# A nanobody against an Acinetobacter DUF6984 family protein

Target, the DUF6984 family protein or possibly one domain of it: MRKLTEQEIYIINKLIGQSNLPVSLPEPLNDLYCEAVDDGGMGSIRVLYEDSNKDILLKAGDIQINYQDVDNTPVNITFLIDENFNFRELDVFKADFSPLCQPWDINNIISILPIKIILSL

Binder, the starting nanobody: QVQLQESGGGLVQPGGSLRLSCAASGFTILNYDMSWVRQAPGEGREWVSSIRDGGDITYYADSVKGRFTIARDNVKNTLYLLMDSLKSDDTAVYYCARRERGGPLESWGQGTQVTVSS

A model of the two together, with the target as the first chain:
């Protein structure tokens, strides 16, 4: 486990700040711990809470960040919440499934937009 | 068992159109991020297009933007790549691929050959 980087904190704040959901996250963000999700190195992380060892149902958030990696591959950044709207994961999708080429560079953010959530049930 | 079966490739003239299909079995494509990648002879794999689970977020490589459209049919459990204005540089074997959200890349089909020549 590790602390959030300044770039990860910036990204989380952008997602939460534009969300229309009552998203909750303990403050200060500088004191939070996280761990990498095993996503092939695309950059997804799970924020660690005291209850993080439970099976918790996660739901998609309502904001996306469009980012361009240095290999010109699009990257979509969203977040996952639990049923009580606690922020649980930064969810990263790189369009070709390859690892993120470098740590986040906030200058490579292209846009921040709402998303429609289509339930997969 | 998870299977992906690409089809719809063939020989086409420059400027022509094709529709590739990727029939999925053993899972529901709506629940997964899906991609098309291609590989020309002697080249590495080149990402072409992706669609996120939930269906309304799509991405395209710059080389195909405006010419190709990724789509899916959730009733038929099939991913499509609609290719217009084909060029010789589009000649390749096309593969579809699946990724679970928050997981590693899992599965590829066997591919379908697209050949664009005059």
């Amino acid at each position: 486990m590790r602390k959030l980087t300044e770039q990860e904190i910036y990204i989380i704040n952008k997602l939460i700040g534009q969300s229309n959901l009552p998203v909750s996250l303990p403050e200060p963000l500088n004191d939070l711990y996280c761990e990498a999700v095993d996503d092939g190195g695309m950059g997804s992380i799970r924020v660690l809470y005291e209850d993080s060892n439970k099976d918790i149902l996660l739901k998609a958030g309502d904001i996306q960040i469009n980012y361009q990696d240095v290999d010109n591959t699009p990257v979509n950044i969203t977040f996952l919440i639990d049923e009580n709207f606690n922020f649980r994961e930064l969810d990263v999708f790189k369009a070709d499934f390859s690892p993120l080429c470098q740590p986040w560079d906030i200058n490579n953010i292209i846009s921040i937009l709402p998303i429609k959530i289509i339930l997969s049930l | 068992q998870v299977q992906l079966q690409e089809s719809g490739g063939g020989l086409v003239q420059p400027g022509g159109s094709l529709r590739l299909s990727c029939a999925a079995s053993g899972f529901t494509i709506l629940n997964y991020d899906m991609s098309w990648v291609r590989q020309a002879p002697g080249e590495g794999r080149e990402w072409v297009s992706s669609i996120r689970d939930g269906g309304d977020i799509t991405y395209y490589a710059d080389s195909v933007k405006g010419r190709f459209t990724i789509a899916r049919d959730n009733v038929k459990n099939t991913l499509y790549l609609l290719m217009d204005s084909l060029k010789s540089d589009d000649t390749a074997v096309y593969y579809c691929a699946r990724r679970e959200r928050g997981g590693p890349l899992e599965s590829w089909g066997q591919g379908t050959q697209v050949t664009v020549s005059s």

## The site

The target presents a face of strands carrying Pro74, Asn76, Asp91 and Phe93. Beside it, one loop bears Asp38, Asp39 and Met42, and another bears Ala95 and Phe97. The binder's CDR2 lies on the strands, CDR3 reaches both loops, and CDR1 meets the two phenylalanines. Numbering is sequential along each chain and follows no antibody scheme.

All structures and binding changes here come from computational prediction, with nothing measured in the laboratory. Every swap is in the binder, and each mutant is built on the running best and compared with it.

## CDR3 and the target's loops

In the Gly103→Ser mutant, the binder's predicted hold on the target is much stronger. Either residue only grazes target Asp38 and Asp39, but binder Arg99 gains hydrogen bonds to the backbone of target Asp39 and Phe97, and binder Pro104 settles against target Asp38. Serine, less flexible than glycine, may steady CDR3. The swap is carried forward.

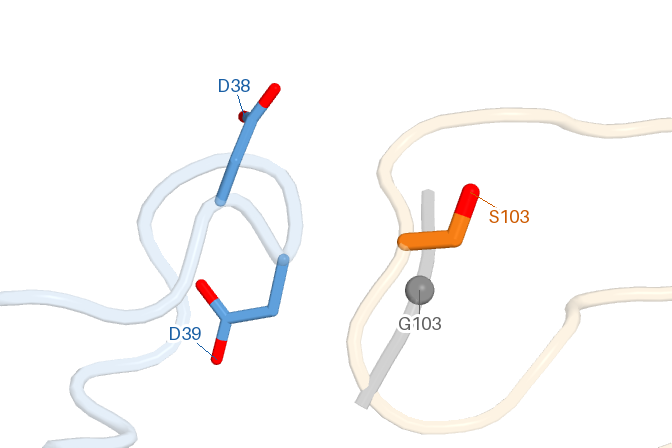
Gly103→Ser beside target Asp38 and Asp39, with the old residue gray, the new one orange and the target's residues blue. Here and below, any dashes link polar atoms that lie close in one sampled model; the description keeps to bonds found in a majority of the models.

The Arg99→Val change hurts predicted binding badly. Besides its hydrogen bonds, arginine lays its long stem against target Met42 and Phe97. Short, branched valine probably cannot span that gap, and the binder can no longer be placed reliably.

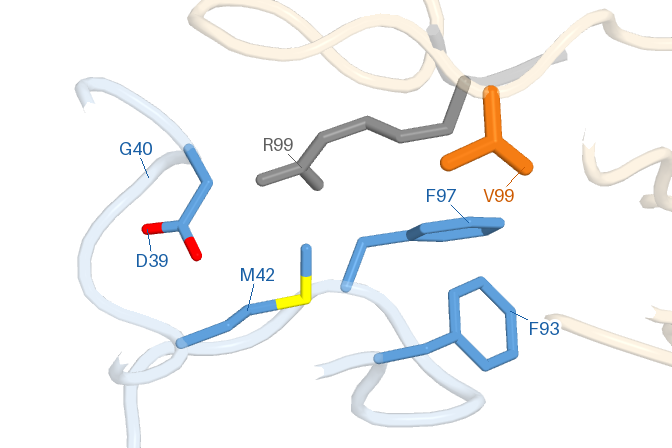
Arg99→Val with target Asp39, Met42, Phe93 and Phe97.

With Arg99→Met, the binder's modelled affinity falls steeply, and no dependable pose emerges. Methionine is long and flexible but lacks a charged, hydrogen-bonding tip, which suggests that a greasy stem alone is insufficient.

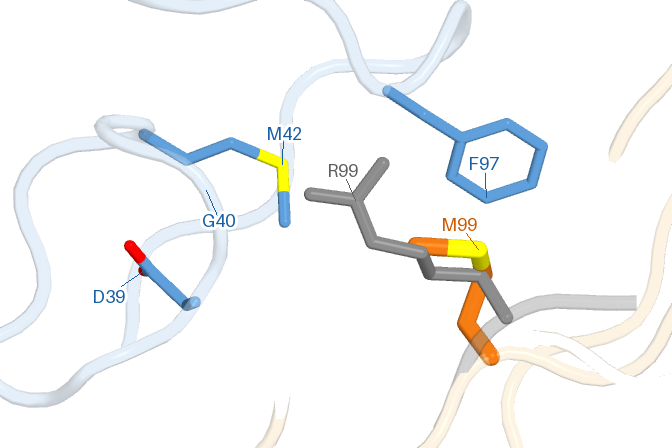
Arg99→Met with target Asp39, Met42 and Phe97.

Following Glu106→Ile, computed affinity increases over the running best. Both side chains rest on target Phe97, but a hydrocarbon plausibly suits the ring better than a carboxylate. Binder Arg99 loses its backbone hydrogen bonds here, so those alone cannot explain its importance. Ile106 joins Ser103 in the running best.

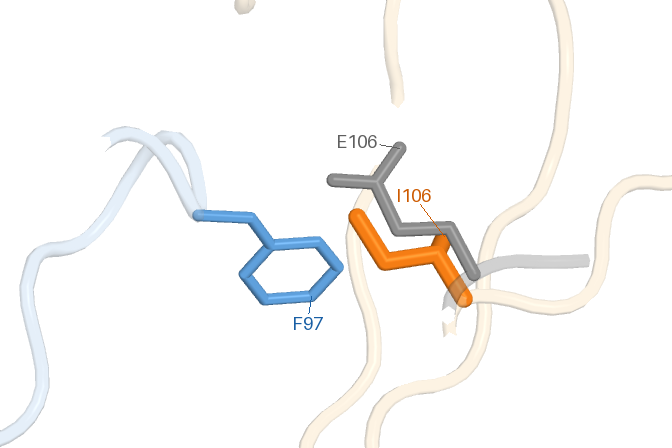
Glu106→Ile beside target Phe97.

In the Arg99→Thr mutant, the expected hold is far weaker. Arginine's packing against target Met42 and Phe97 gives way to an uncertain placement. Threonine can donate a hydrogen bond but, like valine, is probably too short.

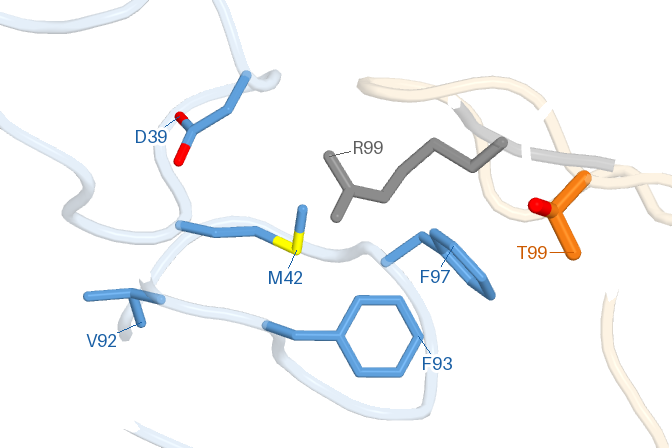
Arg99→Thr with target Asp39, Met42, Phe93 and Phe97.

The Arg99→Tyr change hurts modelled binding. Tyrosine keeps contact with target Met42 and Phe97 and bonds to the backbone of Asp39, so reach and a polar tip seem to replace arginine in part. However, binder Arg101 loses its packing against target Asp91 and nears the like charge of target Arg46, while binder Pro104 leaves the acidic loop. Arg99 stays.

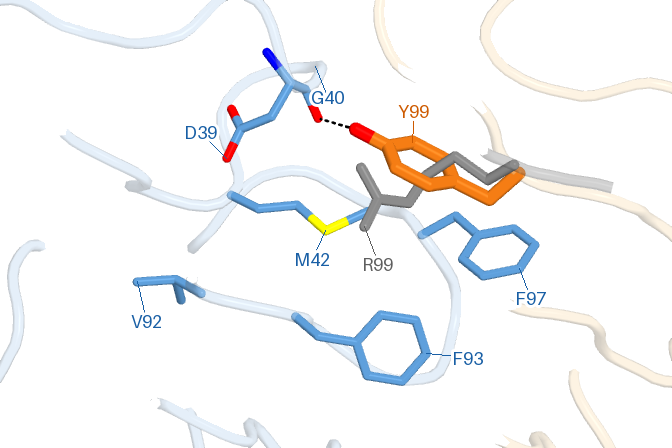
Arg99→Tyr with target Asp39, Met42, Phe93 and Phe97.

When the binder is modified through Arg98→Leu, its predicted affinity holds about steady. Either side chain only brushes target Phe97. New contacts elsewhere, including a hydrogen bond from binder Tyr59 to target Asn66, bring no clear benefit, and the swap is not kept.

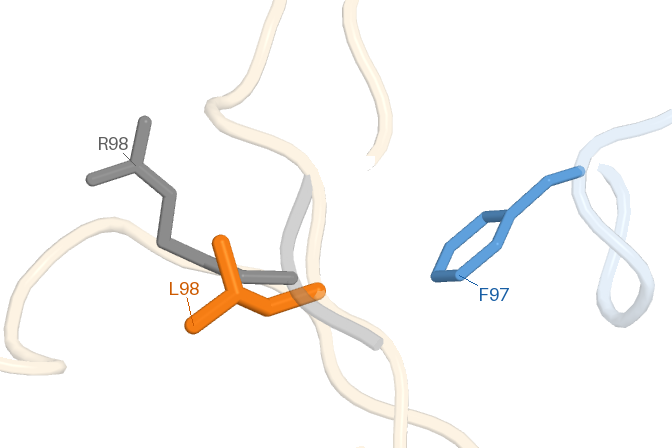
Arg98→Leu near target Phe97.

## The target's strands and neighbouring Phe97

After Arg52→Lys/Ile57→His in CDR2, computed affinity decreases sharply. Arg52 forms a salt bridge with target Asp91, bonds to Asn76 and lies against Phe93, whereas binder Ile57 makes only glancing contact. The mutant has no reliable pose. Lysine keeps the charge but may lack the necessary flat, forked tip, although the two swaps cannot be judged separately.

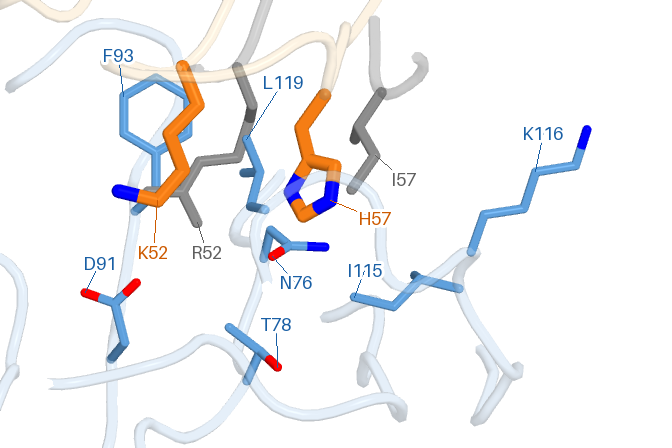
Arg52→Lys/Ile57→His with target Asn76, Asp91, Phe93 and Ile115.

In the Ile106→Phe mutant, the predicted hold is weaker. Isoleucine sits against target Phe97, while the larger ring finds no lasting partner, perhaps because it fits the space poorly. Binder Arg99 gains salt bridges to target Asp39 and Asp91 but leaves Met42, and binder Arg101 loses its packing against target Asp91.

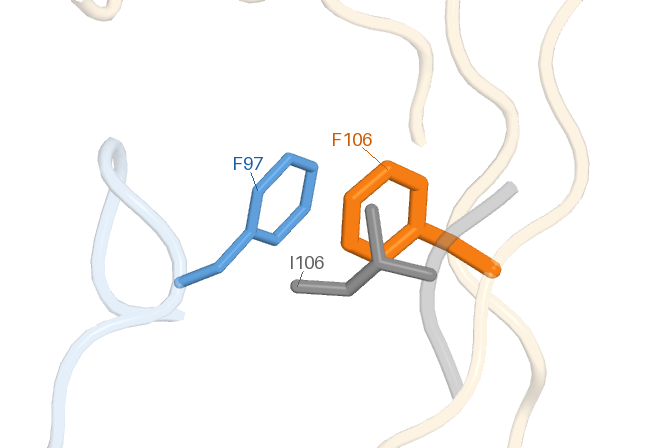
Ile106→Phe near target Phe97.

The Asp33→Trp change in CDR1 hurts expected binding. Aspartate touches target Phe93 and Phe97; tryptophan keeps Phe93 but trades Phe97 for Met42 and Val92. Binder Pro104 also loses target Asp39. The bulky ring may disturb neighbouring CDR3, though binder Arg99 regains its backbone hydrogen bonds, so the contacts give no clear cause.

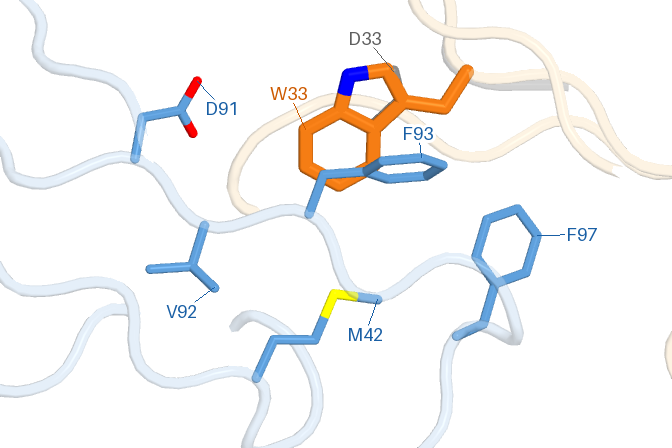
Asp33→Trp with target Met42, Val92, Phe93 and Phe97.

With Arg52→Val/Tyr59→Ile, modelled affinity falls a long way. Binder Tyr59 covers target Pro74, Phe93 and Ala95 and, like binder Arg52, bonds to target Asn76. The smaller hydrocarbons can supply neither those bonds nor the salt bridge to target Asp91, and the pose becomes uncertain. Either swap, or both, could be responsible.

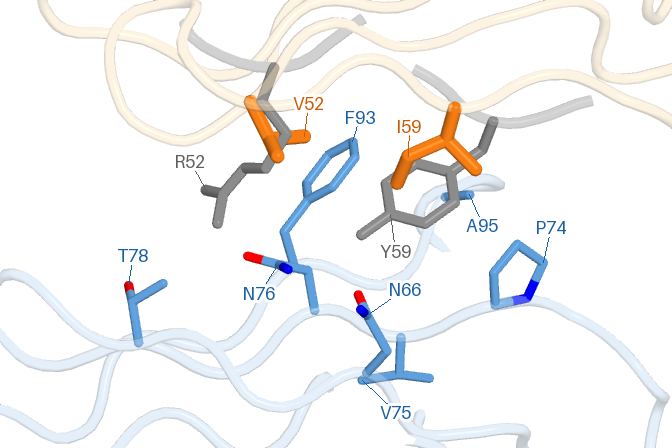
Arg52→Val/Tyr59→Ile with target Pro74, Asn76, Phe93 and Ala95.

## Along CDR2 and the tip of CDR3

Following Asp56→Asn, predicted affinity is roughly maintained. This CDR2 aspartate only skims target Lys116, and asparagine makes no persistent contact, so the charge pairing appears to matter little. The running best keeps Asp56.

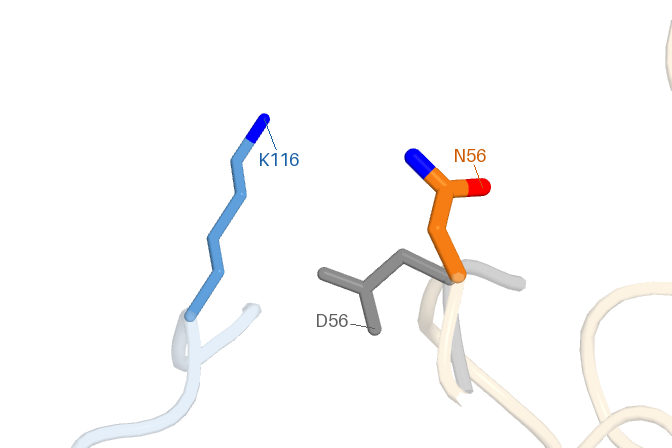
Asp56→Asn near target Lys116.

In the Ser103→Asn mutant, the computed hold is essentially unchanged. Both residues remain at the fringe of target Asp38 and Asp39. This fits the idea that position 103 acts through loop shape more than through a particular contact. Serine is retained.

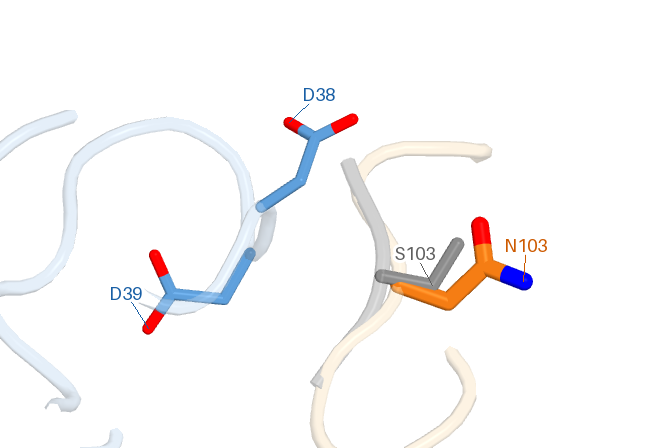
Ser103→Asn beside target Asp38 and Asp39.

The Arg52→Tyr/Ile57→His change hurts predicted binding severely, leaving no trustworthy pose. Tyrosine offers a flat surface but no positive charge for target Asp91. Loss of binder Arg52 is the common thread in these CDR2 pairs, yet it is never swapped alone, and His57 may contribute.

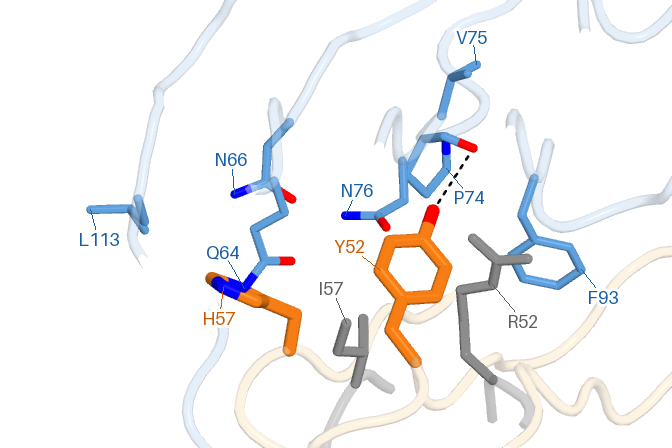
Arg52→Tyr/Ile57→His with target Gln64, Pro74, Asn76 and Phe93.

When the binder is modified through Asp53→Ser, its expected affinity falls. Neither residue keeps contact with the target, so the effect is presumably indirect, perhaps through the shape of CDR2. Binder Trp47, Arg101 and Pro104 lose packing against target Pro74, Asp91 and Asp39 respectively, although binder Ser103 gains a backbone hydrogen bond with target Asp38.

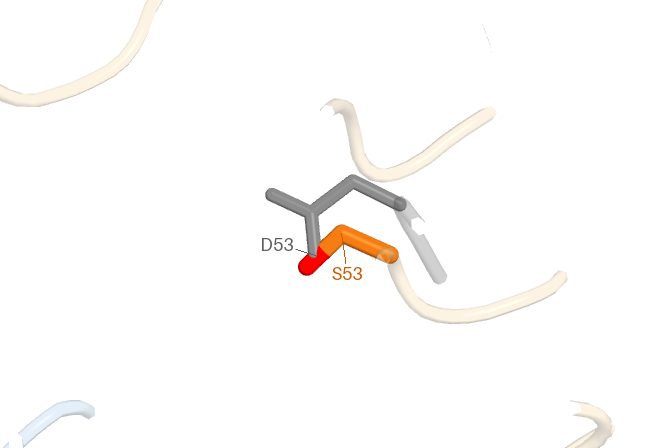
Asp53→Ser, with no target residue close enough to be drawn.

## Around target Ala95 and Phe97

After Ser35→Gln/Gly55→Thr, modelled affinity increases relative to the running best. In CDR1, the longer Gln35 still touches target Phe97 and adds a hydrogen bond to the backbone of Ala95. In CDR2, Thr55 meets target Ile115, where glycine had no steady partner. Binder Leu30 gains target Ser120, while binder Arg52 leaves target Asn76 and binder Ser50 leaves target Phe93. Neither swap can be credited alone, and both are carried forward.

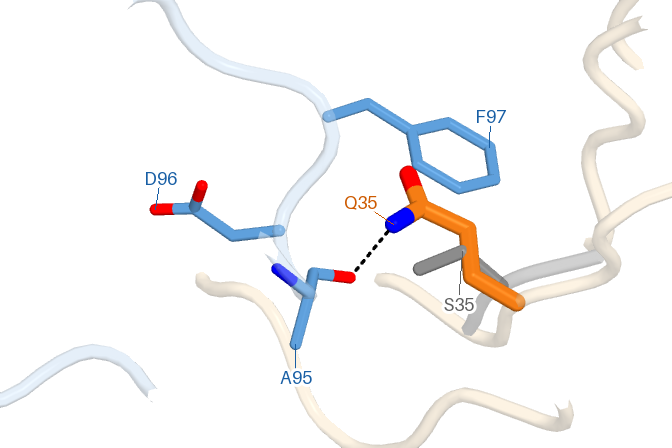
Ser35→Gln with target Ala95, Asp96 and Phe97.

In the Ser50→Lys mutant, the predicted hold is far weaker. This small CDR2 serine bonds to the backbone of target Ala95, as do binder Gln35 and Trp47. A long, charged lysine probably has no room in that cluster, and the binder cannot be placed with confidence.

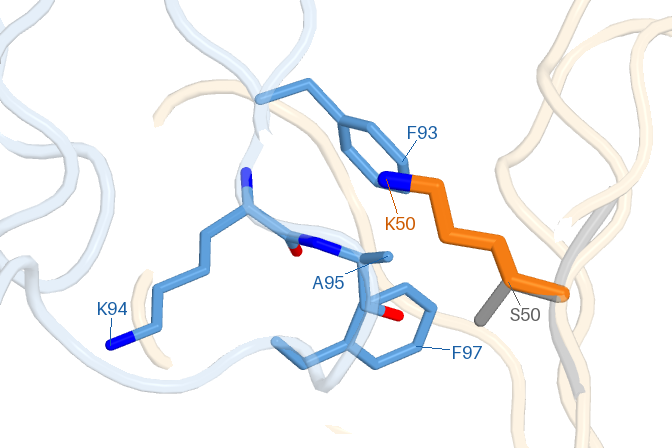
Ser50→Lys, laid onto the earlier design's pose, with target Phe93, Lys94, Ala95 and Phe97.

The Arg99→Met change, made on the present running best, hurts computed binding greatly. This time a pose is available: methionine preserves the packing against target Met42 and Phe97 but lacks the hydrogen bond that arginine again makes to the Asp39 backbone. Binder Pro104 also loses target Asp39, while binder Ser50 and Arg52 recover their earlier contacts. Arginine's charged tip thus seems valuable beside this acidic loop, and Arg99 stays.

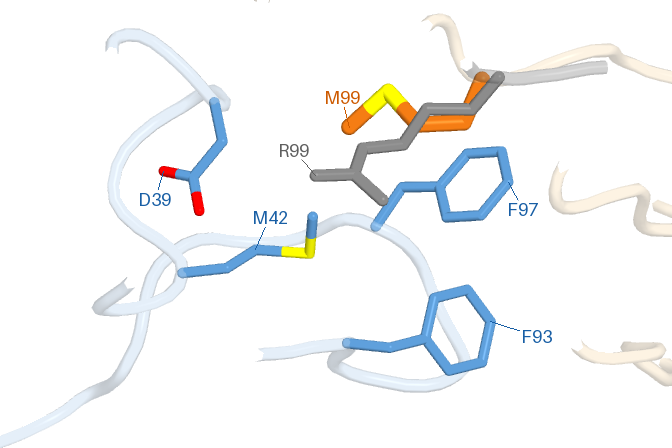
Arg99→Met with target Asp39, Met42, Phe93 and Phe97.

## The interface as a whole

The best design overall carries Ser35→Gln/Gly55→Thr/Gly103→Ser/Glu106→Ile. It is predicted to bind far better than the start, with a confidently modelled interface.

Its sequence: QVQLQESGGGLVQPGGSLRLSCAASGFTILNYDMQWVRQAPGEGREWVSSIRDGTDITYYADSVKGRFTIARDNVKNTLYLLMDSLKSDDTAVYYCARRERGSPLISWGQGTQVTVSS

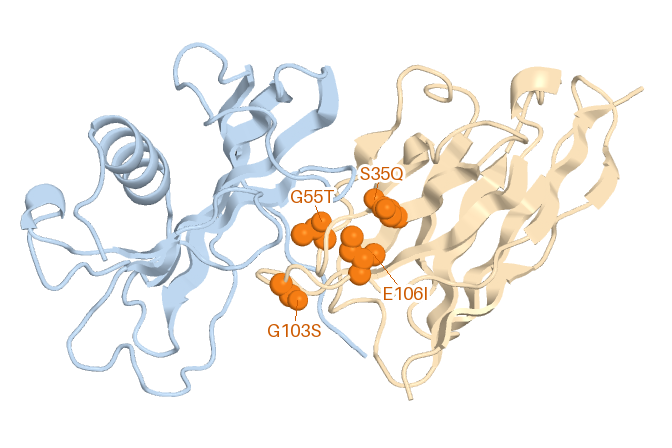
The final complex, with the target pale blue, the binder pale orange and the side chains that differ from the start as orange spheres.

The predictions favor a binder that covers target Phe93, Phe97 and Met42 while offering positive charge to the nearby aspartates. The clearest preference is for arginine at binder position 99, which combines reach, packing and a charged tip. Binder Arg52 and Arg101 pair with target Asp91, and binder Trp47 and Tyr59 cover target Pro74 and Ala95, though none of these is tested alone.

Elsewhere in the binder, the predictions favor a small hydrogen-bonding residue at 50, isoleucine at 106, serine or asparagine over glycine at 103, and Gln35 together with Thr55. Positions 56 and 98 tolerate the swaps tried. The predictions argue against short or purely nonpolar side chains at 99, lysine at 50, large rings at 33 or 106, CDR2 changes that remove Arg52, and serine in place of Asp53, even though that residue makes no steady contact with the target.